The target is aminoglycoside N(6')-acetyltransferase type 1 from the Rhizobium/Agrobacterium group.

Target sequence: MTLKPVSVRPLTSLDGEPWSRLRQALWPDQPADAHLVEIEEMLGGQGAVGYGYGAFDPEGELVAFAEVSIRAYANGCTSTPVPFLEGIFVEERSRRTGVAGQLLAQIESDLRNRGFVELCSDAEMHNTSSHLAHRQWGFVETERVIYFRKPLGT

Starting minibinder sequence: MERRKEYYSLSDLEELLEEAAGMSPEEVLRFFEERLGPYYLVRVFRAPQGTWILEVRNLATGRSYTFELP

In silico complex, binder last:
Amino acid sequence: MTLKPVSVRPLTSLDGEPWSRLRQALWPDQPADAHLVEIEEMLGGQGAVGYGYGAFDPEGELVAFAEVSIRAYANGCTSTPVPFLEGIFVEERSRRTGVAGQLLAQIESDLRNRGFVELCSDAEMHNTSSHLAHRQWGFVETERVIYFRKPLGT
Amino acid sequence: MERRKEYYSLSDLEELLEEAAGMSPEEVLRFFEERLGPYYLVRVFRAPQGTWILEVRNLATGRSYTFELP
């Protein structure tokens, strides 16, 4: 059994630039300066709300990241507050080498040590590759939601 | 014209929540909807355990912030 060797650890202020680049790849519609603000909030805060984990190759390069928050509530979850996987991204060159699983294993271990009994997540209805990946990571689909709104003008 | 931003940080949202202190859940919903505009989905609902929840979802990332209301 051969997996890509990576070191998994919490992200720090020294990781800001590569973290922002991978974040932008995951969420290209958010402006770059907003990504930096969110990273700074996670790093500079009380550390109670959200944090990032990174996977680093043997050369020390960041090849994947994941972010977890503790939400007051989330659809489909059974506990409150509940840990929530806000995002996970693996560089194309490192995909299908077990890196995402290594990230999640460390996150799950840390969450269990803090007394949490579940980790929850969501994905866009159309994102079938994410649905498959979540099942492979051991998540169970709970519910699907469609939102409607009707603007009434200003 | 109320300030209206394409993006709200967690600190911005916490500031708005402080401004909404004392509002009913319905008033909180309208307050946030008026300010966050089309870039966010805002919900206020009662969780199964009986507490009121404000959820603010960033449509560009899918990230949600959730706040328990008093």
């Amino acid at each position: 059994m051969t997996l890509k060797p990576v070191s998994v650890r919490p992200l720090t202020s020294l990781d800001g630039e590569p973290w922002s680049r991978l974040r932008q790849a995951l969420w290209p519609d958010q402006p770059a300066d907003a990504h930096l603000v969110e990273i700074e909030e996670m790093l500079g805060g009380q550390g109670a709300v959200g944090y990032g984990y990174g996977a680093f190759d043997p050369e020390g390069e960041l090849v994947a990241f994941a972010e977890v928050s503790i939400r007051a509530y989330a659809n489909g979850c059974t506990s409150t507050p509940v840990p929530f996987l806000e995002g996970i991204f693996v560089e194309e060159r490192s995909r299908r080498t077990g890196v995402a699983g290594q990230l999640l294993a460390q996150i799950e271990s840390d969450l269990r040590n803090r007394g949490f009994v579940e980790l929850c997540s969501d994905a866009e209805m159309h994102n079938t590759s994410s649905h498959l990946a979540h099942r492979q990571w051991g998540f169970v689909e709970t519910e699907r939601v469609i939102y409607f709104r009707k603007p009434l003008g200003t | 014209m109320e300030r209206r931003k394409e993006y709200y940080s967690l600190s911005d949202l916490e500031e708005l929540l402080e401004e909404a202190a004392g509002m009913s859940p319905e008033e909180v919903l309208r307050f946030f909807e008026e300010r966050l505009g089309p870039y966010y989905l805002v919900r206020v609902f009662r969780a199964p355990q009986g507490t009121w929840i404000l959820e603010v979802r960033n449509l560009a990332t899918g990230r949600s912030y959730t706040f328990e209301l008093p």

Every structure and change in binding here is a computed prediction, not a measurement.

Problem 1. Binder residues S9 and S11 hydrogen-bond to target E41, R57 forms a salt bridge with target D122, and N58 hydrogen-bonds to target Q30. Would S9D, S11V, R57K and N58S strengthen the binder's grip?

Solution. No, the predicted grip is far weaker, and the starting design remains the baseline. The mutant cannot be placed reliably on the target. Aspartate may repel target E41 and serine may fall short of target Q30, but no replacement is tested alone.

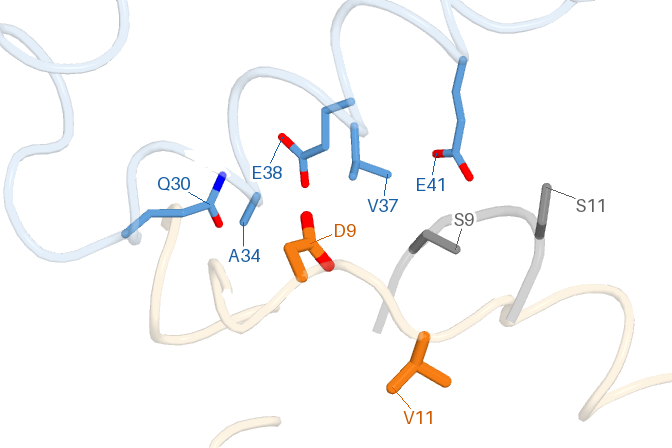
S11V and S9D laid onto the baseline pose, with old side chains gray, new ones orange, and target residues, including E38 and E41, blue. In every panel, a dashed line is a polar contact in that particular model; the description keeps to bonds found in a majority of the models.

Problem 2. On the binder's first strand, L41 rests against target Y147 and F45 against target Y73. Can you tell whether L41I and F45I damage the interface?

Solution. No, predicted binding holds, and the baseline is kept. I45 still meets target Y73, while I41 loses its contact and binder R43 gains a hydrogen bond to target Y147. Position 45 apparently can manage with a nonaromatic hydrophobic side chain.

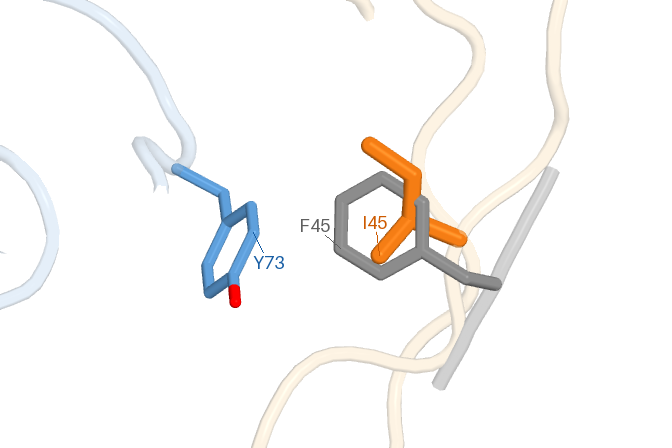
F45I beside target Y73.

Problem 3. Binder Y7 lies against target Q30, A34 and E38, hydrogen-bonding to the last. L41 meets target Y147, A47 meets target Y73, and Y65 grazes target E38. Is the Y7S, L41M, A47Y, Y65D mutant predicted to bind more strongly?

Solution. No, it appears to bind far more weakly, with no dependable pose. Tyrosine at 47 could crowd target Y73, and aspartate at 65 could repel target E38.

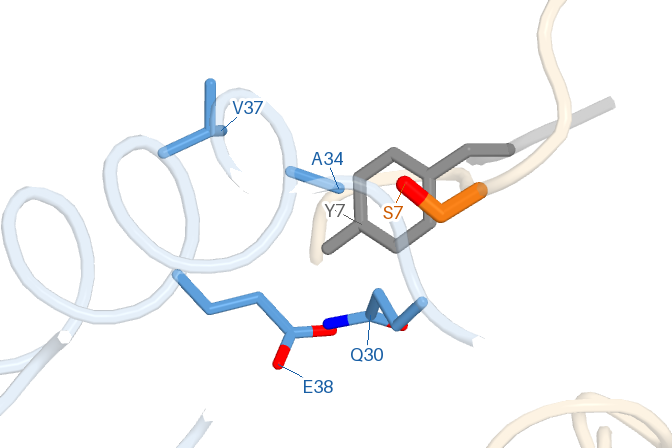
Y7S laid onto the baseline pose near target Q30, A34, V37 and E38.

Problem 4. Binder S11, in the first helix, bonds to target E41, while R43 contacts target Y147 and P48 contacts target Y73. Would S11N, R43E and P48I tighten the grip?

Solution. No, the modelled grip weakens greatly, and the binder's placement becomes uncertain. Reversing the charge at 43 may suit this acid-rich site poorly, and removing proline may loosen the loop at 48.

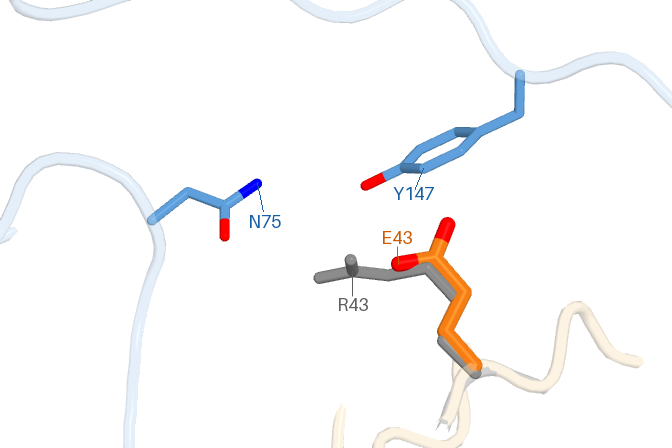
R43E laid onto the baseline pose near target N75 and Y147.

Problem 5. Binder loop residue T61 touches target W27 and Q30, with a backbone hydrogen bond to that tryptophan, and G62 brushes target R71. Can you tell whether T61R and G62R harm the interface?

Solution. Yes, predicted binding suffers. R61 keeps the old contacts and adds a salt bridge to target E38, R62 pairs with target E124, and binder Y65 gains a hydrogen bond to target E38. However, R61 also approaches target R23. That repulsion, or the loss of glycine's flexibility, may outweigh the gains.

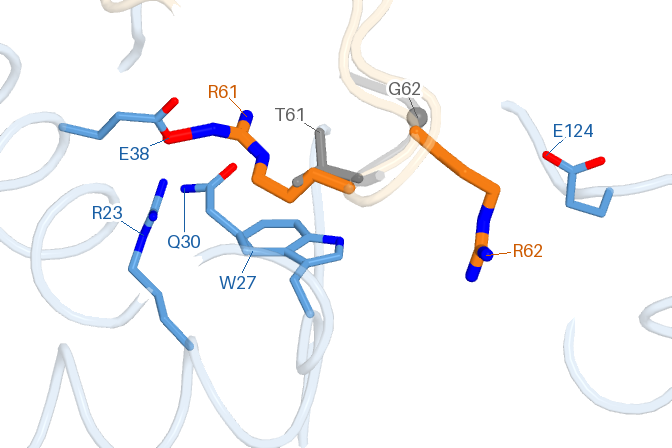
T61R and G62R among target R23, W27, Q30, E38 and E124.

Problem 6. Binder P38 skims target R149, G62 skims target R71, and S64 skims target R71 and E86. T66 hydrogen-bonds to the backbone of target A72. Is the P38Q, G62Y, S64N, T66W mutant predicted to bind better?

Solution. No, it appears far weaker and has no convincing placement. Three larger side chains on the third strand may not fit, and tryptophan lacks threonine's hydroxyl.

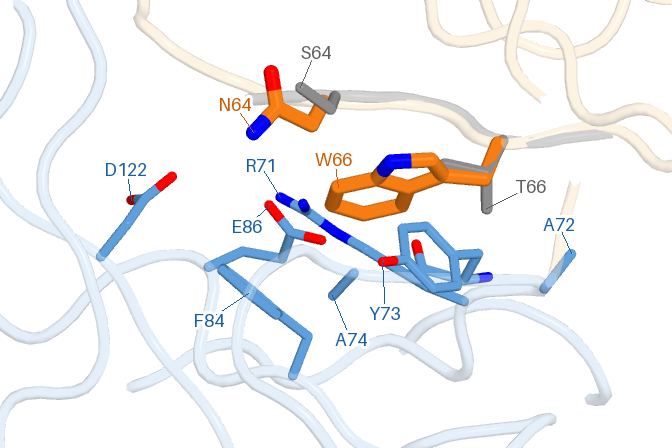
T66W and S64N laid onto the baseline pose near target R71, A72, Y73 and E86.

Problem 7. Binder E55 and E68 lightly touch target R71 and A72, respectively. N58 bonds to target Q30, and T66 to target A72. Would E55Y, N58Q, T66W and E68V strengthen the grip?

Solution. No, computed binding falls sharply, leaving no trustworthy pose. T66W is again a suspect, though glutamine's extra length could also spoil the bond at 58.

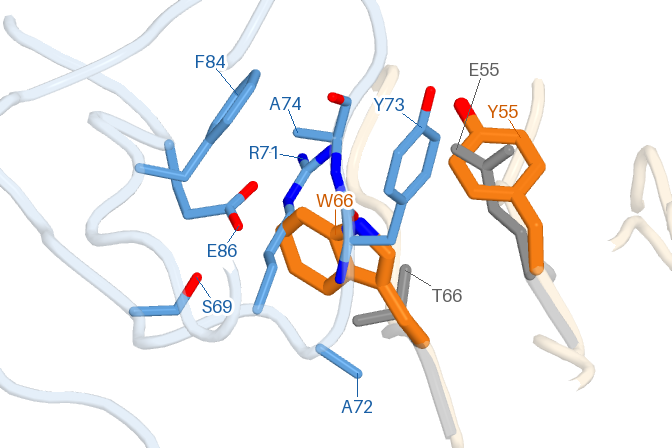
T66W and E55Y laid onto the baseline pose near target S69, R71, A72 and Y73.

Problem 8. Binder S9 bonds to target E41, P48 sits against target Y73, and E68 grazes target A72. Can you tell whether S9H, P48L and E68L damage the interface?

Solution. Yes, binding is expected to suffer. H9 meets target V37 instead, and L48 makes no lasting contact. These losses seem to outweigh L68 settling against target A72 and new hydrogen bonds from binder R43 to target Y147 and binder T66 to the target Y73 backbone.

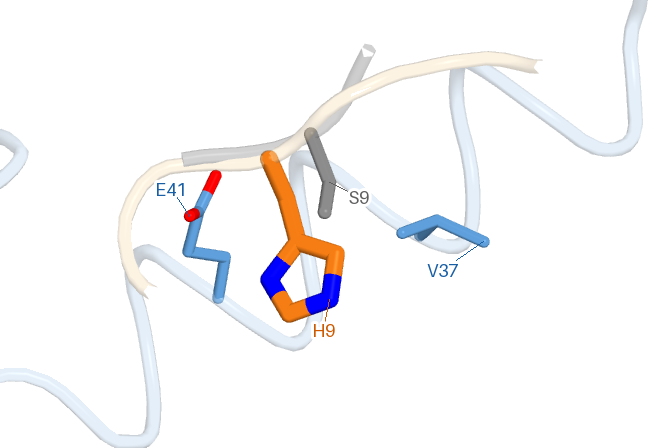
S9H with target V37 and E41.

Problem 9. Binder L10 touches target V49 and bonds through its backbone to target E41. Y7 contacts target Q30, A34 and E38, while binder E2 and E33 have no stable partners. Is the E2A, Y7S, L10F, E33Q mutant predicted to bind more strongly?

Solution. No, it appears comparable and is not adopted. F10 keeps leucine's contacts and adds target A48, while S7 merely brushes target A34. A gain at 10 may offset a loss at 7.

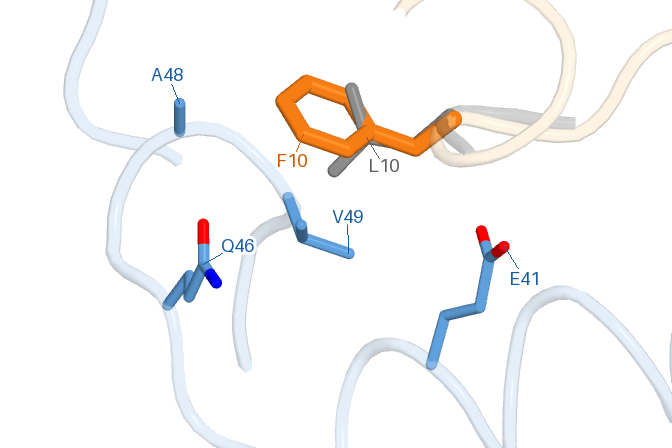
L10F beside target E41, Q46, A48 and V49.

Problem 10. On the binder's second strand, I53 leans on target Y73 and N58 bonds to target Q30. Would I53T and N58T improve the grip?

Solution. No, the predicted grip weakens, and the pose is uncertain. Threonine offers less hydrophobic surface at 53 and may lack asparagine's reach at 58, so either could be responsible.

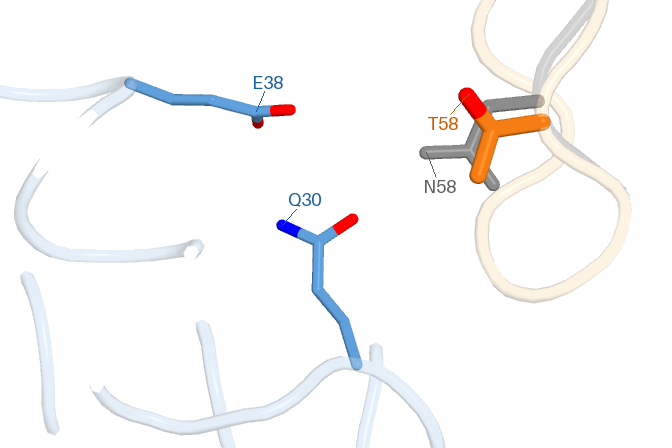
N58T near target Q30 and E38.

Problem 11. Binder R43 contacts target Y147, F45 contacts target Y73, and F67 has no regular partner. Can you tell whether R43E, F45Y and F67W hurt the interface?

Solution. Yes, modelled binding suffers badly, with no reliable arrangement of the pair. A second large loss involving R43E casts suspicion on the acid, although the added hydroxyl at 45 might also be hard to bury.

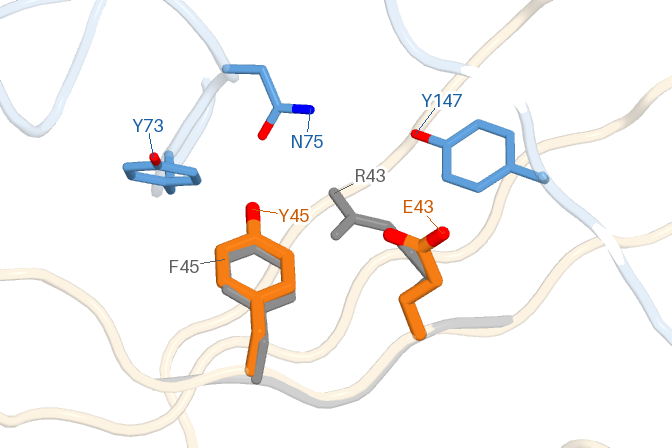
R43E and F45Y laid onto the baseline pose near target Y73, N75 and Y147.

Problem 12. Binder R63 forms a salt bridge with target E67, touches target E86 and lies near target R23. A60 meets target D29 and Q30, N58 bonds to target Q30, and P38 skims target R149. Is the P38S, N58L, A60M, R63L mutant predicted to bind more tightly?

Solution. No, it appears much weaker and cannot be positioned with confidence. Leucine side chains can supply neither the hydrogen bond nor the salt bridge, so they probably suit this polar patch poorly.

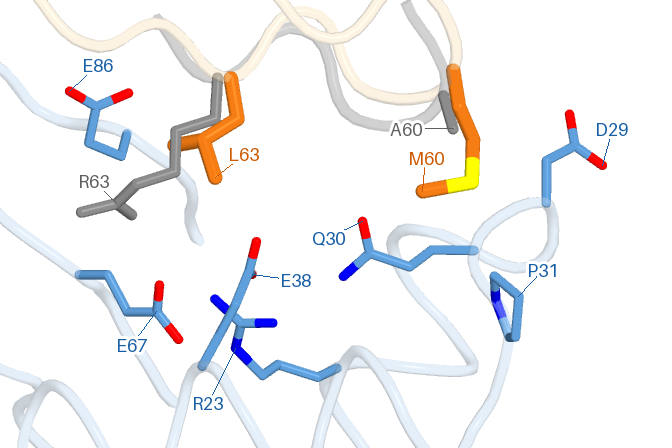
R63L and A60M laid onto the baseline pose near target R23, D29, Q30, E67 and E86.

Problem 13. Binder Y7 contacts target Q30, A34 and E38, binder L41 and R43 share target Y147, and A60 adjoins target D29 and Q30. Would Y7N, L41I, R43D and A60W strengthen the grip?

Solution. No, the computed grip is far weaker, with no clear pose. Another acid at 43 and a bulky tryptophan in alanine's place are both plausible causes.

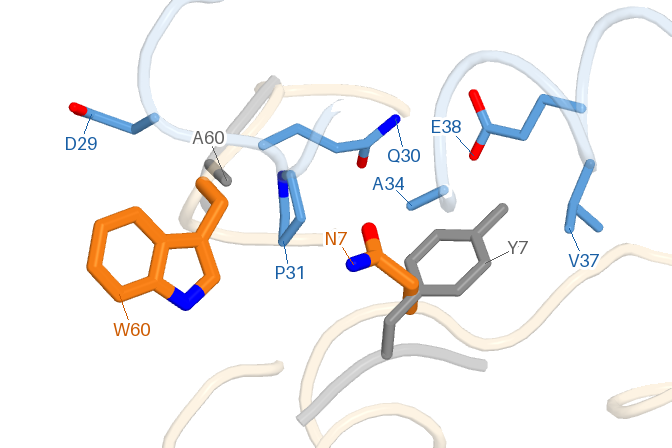
Y7N and A60W laid onto the baseline pose near target D29, Q30, A34 and E38.

Problem 14. Binder L10 and S11 both hydrogen-bond to target E41, L10 also touches target V49, and A47 meets target Y73. Can you tell whether L10H, S11D and A47Q damage the interface?

Solution. Yes, predicted binding suffers. H10 preserves leucine's contacts and binder Y65 gains a bond to target E38, but D11 puts negative charge beside target E41. Q47 only grazes target Y73 and T80, and binder P48 loses its contact with that tyrosine. Repulsion and poorer packing probably both contribute.

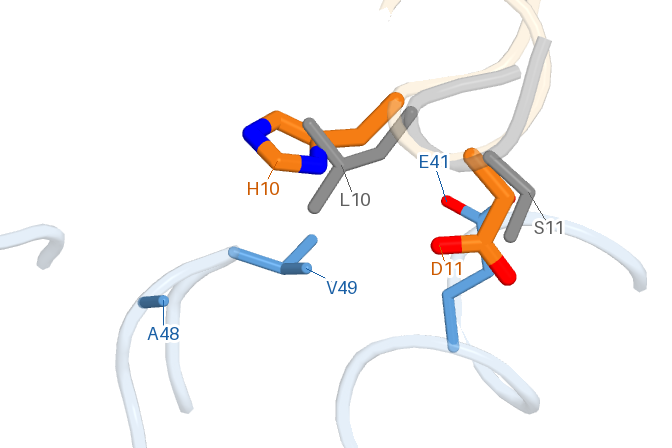
L10H and S11D beside target E41, A48 and V49.

Problem 15. Binder L10 rests on target V49, and target E41 bonds to the backbones of binder L10 and S11 and to the serine hydroxyl. Is the L10F, S11R mutant predicted to bind more strongly?

Solution. Yes, it appears stronger and becomes the baseline. Both backbone bonds persist and F10 covers target V49, although the hydroxyl bond is gone and binder Y7 leaves target Q30. The contacts alone do not explain the gain. Arginine may complement the nearby acids and phenylalanine may pack more fully, but neither is tested alone.

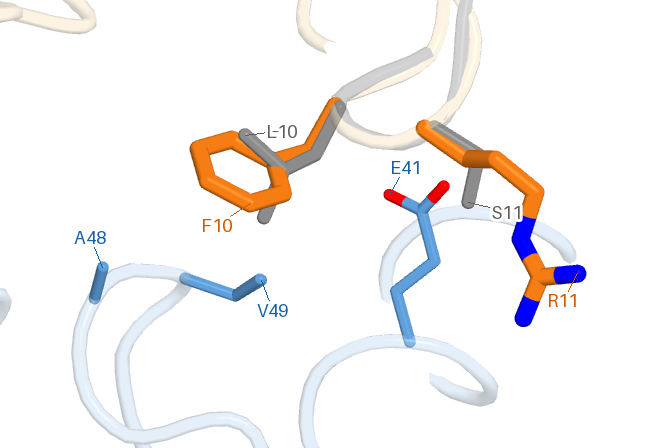
L10F and S11R beside target E41, A48 and V49.

Problem 16. Binder Y7 now touches target A34 and E38, hydrogen-bonding to the latter. Binder S24 and F67 make no lasting target contact. Would Y7F, S24T and F67W strengthen the grip?

Solution. Yes, predicted binding strengthens, and all three join the baseline. F7 gives up the hydrogen bond but lies across target Q30, A34, V37 and E38. W67 brushes target A72, and T24 remains unengaged. Broader packing at 7 is a plausible reason, though the others may contribute.

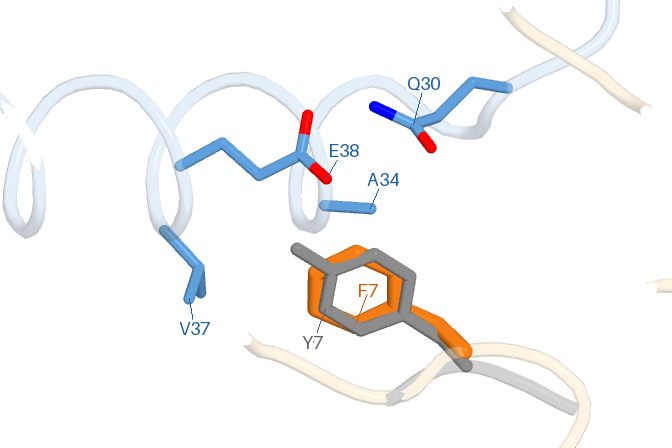
Y7F against target Q30, A34, V37 and E38.

Problem 17. In this baseline, binder A21, L36 and L41 have no consistent target contact, and loop residue Q49 skims target A72, Y73 and T80. Can you tell whether A21S, L36V, L41Q and Q49K damage the interface?

Solution. No, they are predicted to benefit binding, and all four are kept. K49 only grazes target T80, the other three stay unengaged, and binder R43 stops packing against target Y147. The contacts leave this improvement unexplained.

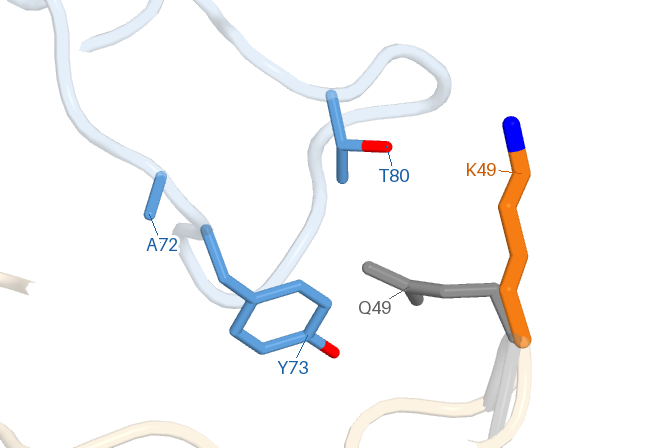
Q49K near target A72, Y73 and T80.

The best design overall carries Y7F, L10F, S11R, A21S, S24T, L36V, L41Q, Q49K and F67W. It is predicted to bind far better than the start, with a confidently modelled interface.

Final sequence: MERRKEFYSFRDLEELLEEASGMTPEEVLRFFEERVGPYYQVRVFRAPKGTWILEVRNLATGRSYTWELP

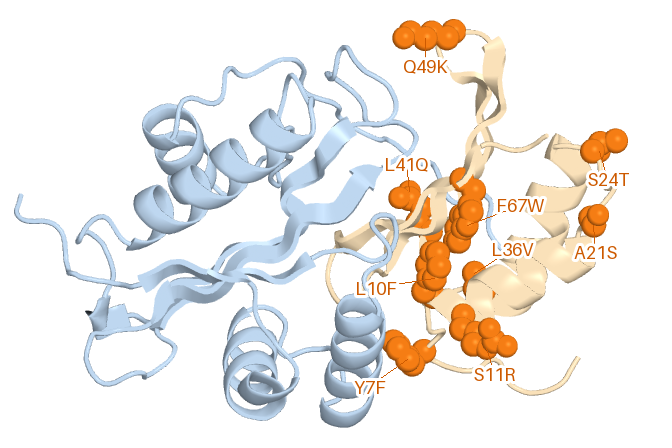
The final complex, with the target pale blue, the binder pale orange, and side chains that differ from the start as orange spheres.

The predictions favor a binder with phenylalanine at 7 against target A34, V37 and E38, and at 10 against target A48 and V49. Target E41 is held by binder S9 and the backbones of 10 and 11, with arginine welcome at 11. Target Y73 favors a nonpolar cluster, supplied by binder F45, A47, P48 and I53.

Elsewhere they favor matched polar partners: binder R57 for target D122, R63 for target E67 and E86, N58 for target Q30, the T61 backbone for target W27, and T66 for the target A72 backbone. The binder's small A60 fits beside target D29 and Q30.

They disfavor mutants with acids at binder positions 9, 11 or 43, bulky residues at 47, 60, 62 or 66, or replacements of P48 or N58. Because every mutant combines replacements, these position-by-position preferences remain inferences.